How does a binder cover exposed hydrocarbon while accommodating the charged groups beside it? That is the problem posed by this site on PaaI, a hydroxyphenylacetyl-CoA thioesterase from the Terrabacteria group, where leucine, valine and alanine side chains share a surface with polar and charged ones.

The target sequence is: MQHLGMRLVDATLGAATVEMTVTDDMLNFHGTANGGAVFALADVAFAVASNSHGVPAVGVQMTISYMAPAGAGDRLVATAMEERRTRRLAWYRIEVRRDETLLALAHGLVYRMEADLPKEVRPDAATKPREKGGSR

The starting binder, a nanobody, is: EVQLLESGGGLVQPGGSLRLSCAASGRDFFIPRMAWFRQAPGKERELVSEIIFVGETKYADSVKGRFTISRDNSKNTLYLQMNSLKPEDTAVYYCNARTILFSSLDEYWGQGTLVTVSS

Here is the predicted structure of the unmutated complex.
Amino acid sequence: MQHLGMRLVDATLGAATVEMTVTDDMLNFHGTANGGAVFALADVAFAVASNSHGVPAVGVQMTISYMAPAGAGDRLVATAMEERRTRRLAWYRIEVRRDETLLALAHGLVYRMEADLPKEVRPDAATKPREKGGSR
Amino acid sequence: EVQLLESGGGLVQPGGSLRLSCAASGRDFFIPRMAWFRQAPGKERELVSEIIFVGETKYADSVKGRFTISRDNSKNTLYLQMNSLKPEDTAVYYCNARTILFSSLDEYWGQGTLVTVSS
């Protein structure tokens, strides 16, 4: 995942707002923001929102629809909002906007991993290695 | 990446108090969860207390009412106020953080600080 000059604007339980200004380095052949940069912004907001509860959450699926282009200098804002959360799964809607214009819409699903158990835990589940890695 | 540095351990008499601190250094994007673990000689490392970004906390039964966890999100610093200390609280205390650097989820451990409770 590339570092693209992103700034965390806000994080609350199940929600996150992340911003990014489109730079020349992010442009495709047509002079508009490449889809990978837009996806990365949505993915960061998704990762923050889905992990905001303190339970490790790993991305299982994310889909994105690109609806309008962005140009150099545009300030893009991704908002991730939890739509539903169960013990094992949670679903997120992520909107990427320039001002009022929706540029992309994404949906993400995470698998929520079991939290650390209290001391004196039974061994089988507790002996599995703790995962280290990115969200998705 | 993140480095965690614990401080505040030491020798204290039963019934005494100590305050542990853990400073997270480095540039994390978001730290959803921080925790204190402890490991007494001959025993497995156990969770003492945890706190998430919005301030919700959990405690091991053995420390409820005596220990208070807190965090300062602006400094990424974790605290543990330990009151009414007992010899059974003697252990190395470890700081733990679950972090996000952009979209990557990682976990870090401090090197530990020794707390000894004895007469």

Every structure and outcome here comes from computation, and no affinity has been measured. Residues are numbered sequentially along each chain, without an antibody numbering scheme. All mutations are in the binder, and each variant is made from and compared with the running best, initially the starting design.

Q: Is the variant with Phe30 to Asp and Val54 to Phe worth pursuing for binding?

A: No, it is predicted to bind far worse. Phe30, in CDR1, originally covers the target's Leu8, Ala11, Val48 and Ser52, while Val54, in CDR2, meets target Leu13. The variant has no reliable placement. Putting a carboxylate against hydrocarbon is probably costly, though the bulkier residue 54 may share the blame.

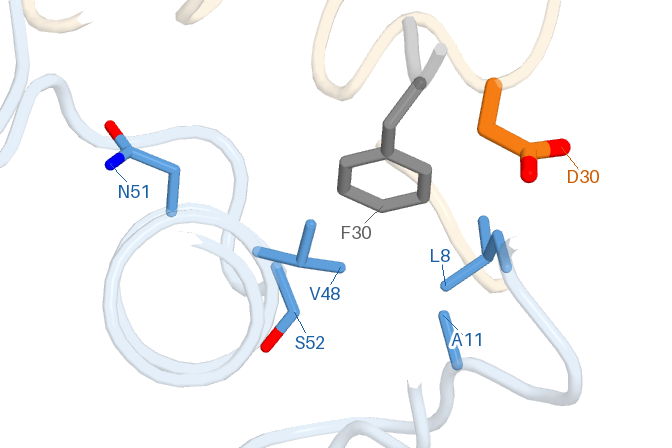
Phe30 to Asp, overlaid on the earlier pose near Leu8, Ala11 and Val48, with the old side chain gray, the new one orange and target residues blue. Dashes in these pictures mark polar contacts in a single prediction; the text follows the consensus of the predictions, so the two can differ.

Q: Consider Asp28 to Gln with Phe53 to Tyr. Does the pair raise, lower or preserve binding?

A: It raises predicted binding and becomes the running best. Residue 28 has no stable contact either way. In CDR2, Phe53 only grazes target Ala11, whereas Tyr53 rests against both Leu8 and Ala11. The binder shifts, taking Phe30 off those two residues and bringing its Phe102 onto target Asp43 and Val44. Tyrosine's closer fit may help, but neither mutation is tested alone.

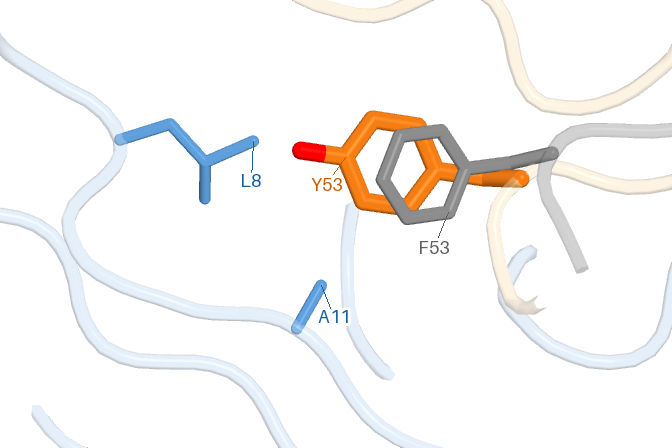
Phe53 to Tyr beside target Leu8 and Ala11.

Q: Does Phe29 to Trp with Glu56 to Gln favour or disfavour binding?

A: It does neither in the prediction, so the running best stays. Phe29, in CDR1, nestles among the target's Met6, Arg7, Leu8, Val18, Val44 and Val48. Tryptophan keeps Leu8, Val44 and Val48 and trades the rest for Gln2 and His3, while Gln56 firms up a faint contact with target Leu13. The patch appears to tolerate a larger ring, with some repositioning.

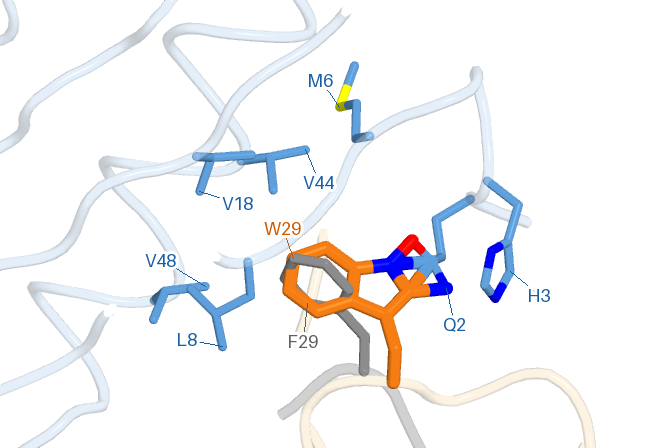
Phe29 to Trp among target residues including Leu8, Val44 and Val48.

Q: Is the variant with Arg27 to Asn and Leu101 to Gly worth pursuing?

A: Not for binding, which is modelled as about unchanged, and it is not kept. Residue 27 moves from brushing target Gln2 to brushing His3. Leu101, in CDR3, only skims target Val44 and Ala47, and glycine makes no lasting contact. Both original side chains seem dispensable.

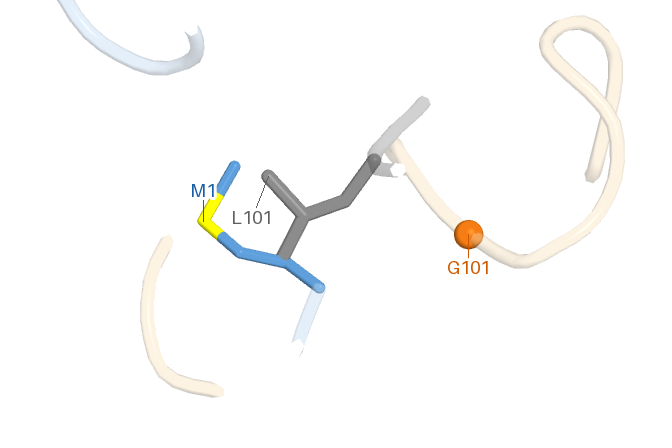
Leu101 to Gly near target Met1, with the old binder overlaid on the new pose.

Q: Consider Ile52 to Thr with Ile100 to Val. What happens to binding?

A: Predicted binding falls sharply. In CDR2, Ile52 contacts target His53 and Gly54, but threonine retains only Gly54. In CDR3, Ile100 contacts target Asn51 and Val58, but valine retains only Asn51. The shifted binder gains a backbone hydrogen bond from Phe102 to target Gly59, which apparently cannot make up for shortening both side chains.

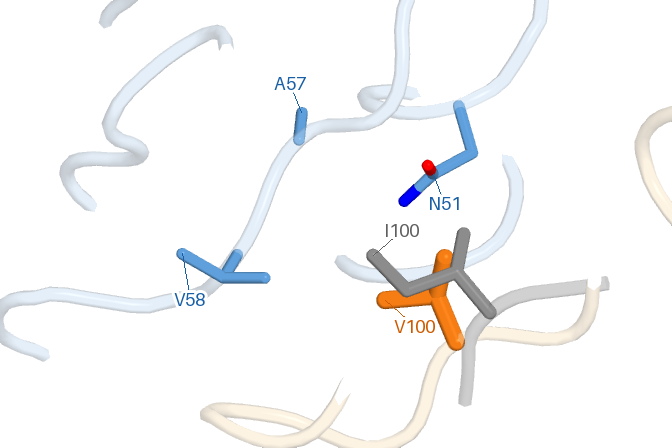
Ile100 to Val near target Asn51, Ala57 and Val58.

Q: Comment on whether Val54 to Ile with Ile100 to Trp favours or disfavours binding.

A: The pair strongly disfavours binding in the model. Val54 had lain against target Thr12 and Leu13, and Ile100 against Asn51 and Val58, but now no dependable pose emerges. Crowding by the large indole is plausible, although the extra carbon at 54 cannot be cleared.

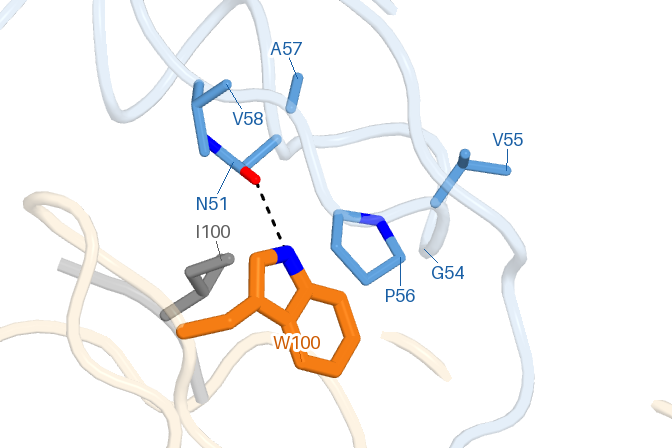
Ile100 to Trp beside target Asn51, Pro56 and Val58.

Q: Is the variant with Tyr53 to Leu and Leu101 to Phe worth pursuing?

A: No, it is expected to bind worse. Leu53 keeps target Leu8 but exchanges Ala11 for Val48, and Phe101 presses on target Asp43, a poor partner for a nonpolar ring. As the binder shifts, Phe29 loses target Arg7, Leu8 and Val18. That disturbance may outweigh the new contacts.

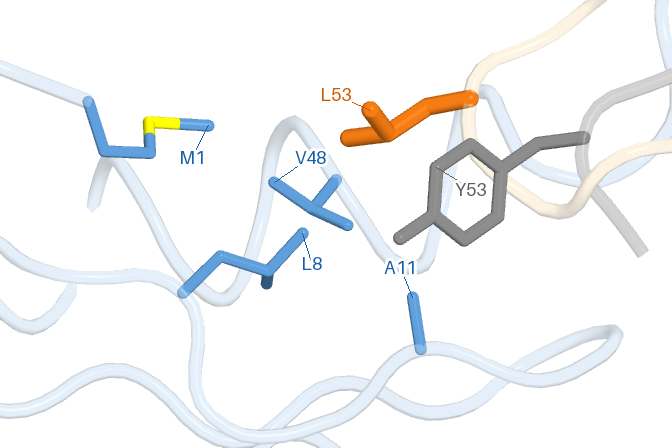
Tyr53 to Leu near target Leu8, Ala11 and Val48.

Q: Consider Arg98 to Leu. Does it raise, lower or preserve binding?

A: It raises computed binding, giving a new running best. Both side chains at this CDR3 position lie on target Pro56. Leucine offers the proline ring hydrocarbon without a charge, which may matter because Arg98 sits near target Arg130 in the starting model. The pose also adjusts: Phe30 regains target Leu8 and Ala11, and Ile100 swaps Val58 for Ala47.

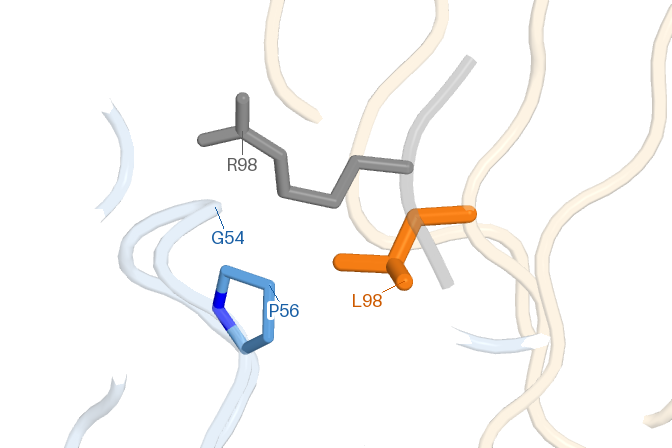
Arg98 to Leu beside target Gly54 and Pro56.

Q: Does Tyr53 to Val with Ser103 to Glu favour or disfavour binding?

A: It disfavours predicted binding by a wide margin. Valine gives up tyrosine's contact with target Ala11. In CDR3, Ser103 had hydrogen-bonded to target Asp43, and glutamate instead brings a second negative charge close to it. Repulsion and lost packing are both likely contributors.

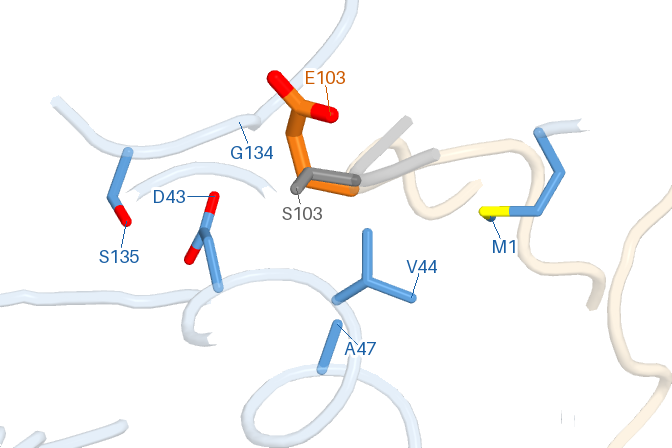
Ser103 to Glu near target Asp43, Val44 and Ala47.

Q: Is the Leu105 to Phe variant worth pursuing for binding?

A: No, the model has it binding worse. Leu105, in CDR3, sits against target Pro56, whereas phenylalanine leaves the proline and merely brushes Met113. Ile100 loses target Ala47, and Ser103 loses its hydrogen bond to Asp43. The rigid ring seems to fit less well than leucine, unsettling the loop.

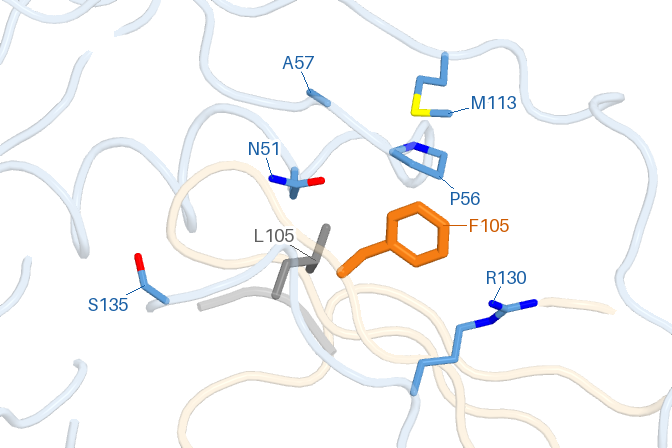
Leu105 to Phe near target Pro56 and Met113.

Q: Consider Glu107 to Arg. How does binding respond?

A: Predicted binding is roughly preserved, and glutamate stays. Glu107, in CDR3, has no persistent target contact at this stage, while arginine reaches target Pro56. That contact may add little because Leu98 and Leu105 already cover the proline.

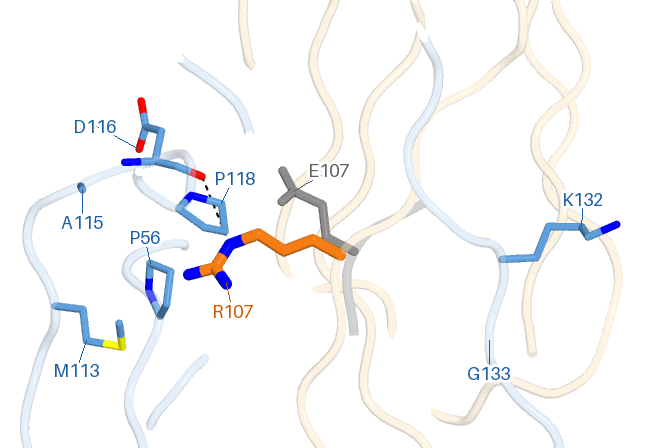
Glu107 to Arg near target Pro56, Met113 and Asp116.

Q: Comment on whether Ser103 to Arg favours or disfavours binding.

A: It does neither, by the prediction, so serine stays. Arginine lies against target Asp43 in place of serine's hydrogen bond, but no salt bridge appears. That hydrogen bond therefore seems replaceable, and a nearby opposite charge brings no automatic gain.

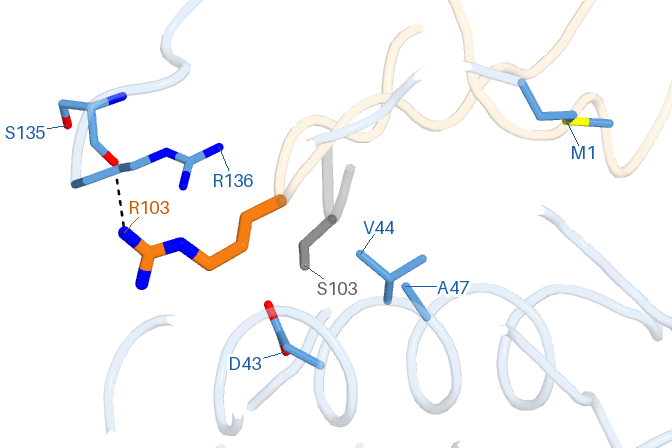
Ser103 to Arg near target Asp43, Val44 and Ala47.

Q: Is the variant with Phe30 to Asn and Pro32 to Thr worth pursuing?

A: No, its predicted binding is far worse. Phe30 had covered target Leu8, Ala11, Val48 and Ser52, and Pro32 had met Asn51, but the variant finds no convincing pose. Like aspartate earlier, asparagine is small and polar, suggesting that losing the ring matters even without adding a charge. Removing proline may also loosen CDR1.

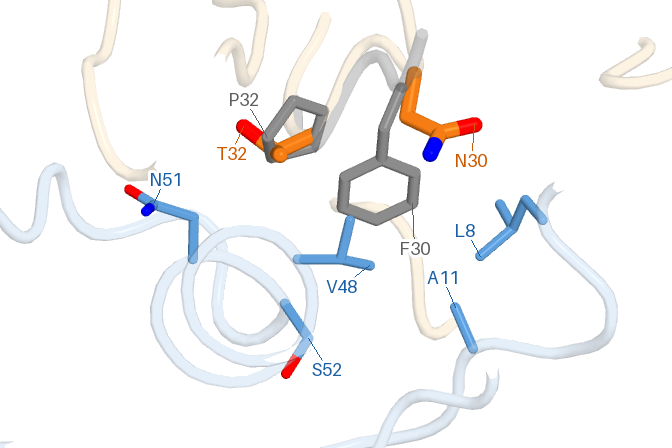
Phe30 to Asn and Pro32 to Thr, overlaid on the earlier pose near target Leu8, Val48 and Asn51.

Q: Consider Phe29 to Tyr with Leu105 to Val. Does the pair raise, lower or preserve binding?

A: It lowers modelled binding greatly. Tyr29 leaves phenylalanine's snug position and only skims target His3, Met6 and Leu8. Val105 loses target Pro56, just grazing Asn51 and Ala57. Since tryptophan is tolerated at 29, the hydroxyl is a likelier problem there than size, though the shortened residue 105 could also be responsible.

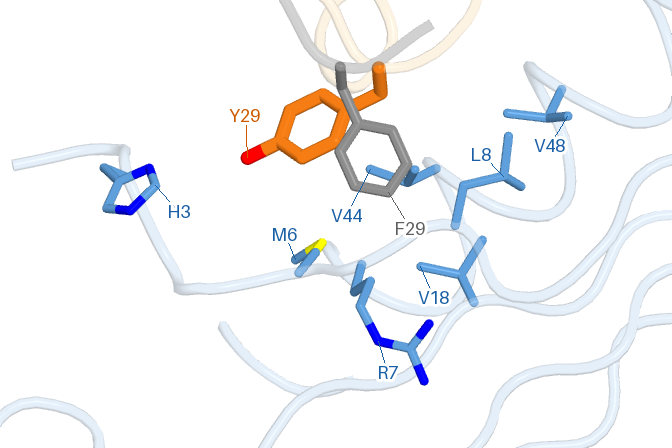
Phe29 to Tyr among target residues including Met6, Leu8 and Val48.

Q: Does Phe102 to Gly favour or disfavour binding?

A: It favours binding in the prediction and becomes the running best. Phe102, in CDR3, had leaned on the target's Met1, Gln2 and His3, whereas glycine makes only glancing contact with Val44 and Ala47 as the pose shifts. The contacts alone do not explain the gain. Glycine may let the loop settle more comfortably.

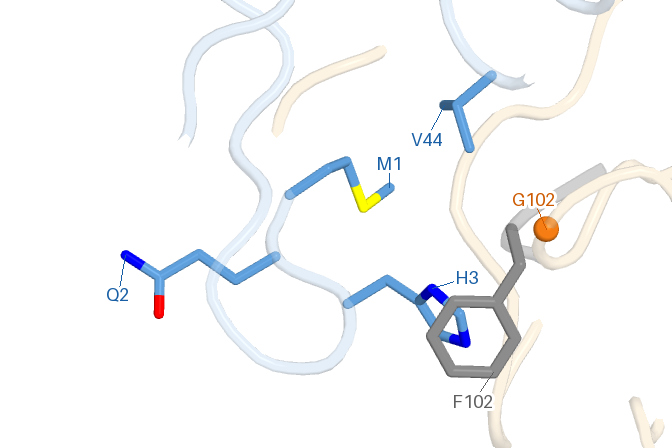
Phe102 to Gly near target Met1, Gln2, His3 and Val44.

The overall best design carries Asp28 to Gln, Phe53 to Tyr, Arg98 to Leu and Phe102 to Gly. It is predicted to bind far better than the start, with a confidently modelled interface.

Its sequence is: EVQLLESGGGLVQPGGSLRLSCAASGRQFFIPRMAWFRQAPGKERELVSEIIYVGETKYADSVKGRFTISRDNSKNTLYLQMNSLKPEDTAVYYCNALTILGSSLDEYWGQGTLVTVSS

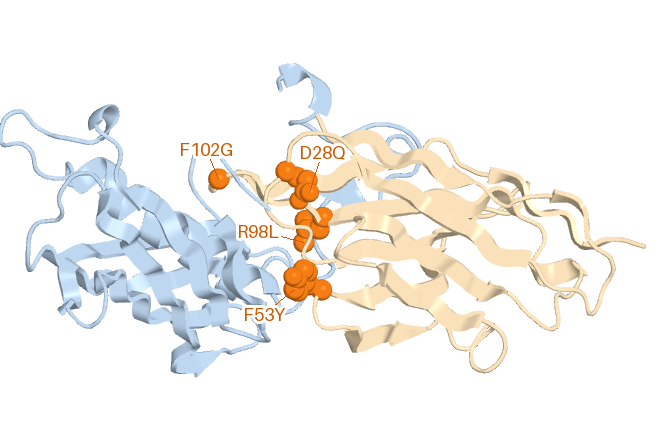
The final complex, with the target pale blue, the binder pale orange and side chains that differ from the start as orange spheres.

In this model, the binder's Glu107 forms a salt bridge with target Arg130, while its Tyr108 and Trp109 meet target Pro129 and Lys128.

The predictions favour aromatic hydrocarbon at binder positions 29 and 30, covering the target patch around Leu8, Val44 and Val48, with Tyr53 beside target Ala11. They favour leucines at 98 and 105 against target Pro56, and a glycine at 102. They also support keeping the binder's Pro32 and Ile100 against target Asn51, Ile52 against His53, and Val54 against Thr12 and Leu13, although these positions are changed only in pairs. Near target Asp43, either serine or arginine serves at 103.

The predictions argue against phenylalanine at 105 and, less directly because the evidence comes from paired mutations, against small polar residues at 30, tyrosine at 29, an acid at 103, and shrinking or greatly enlarging residue 100.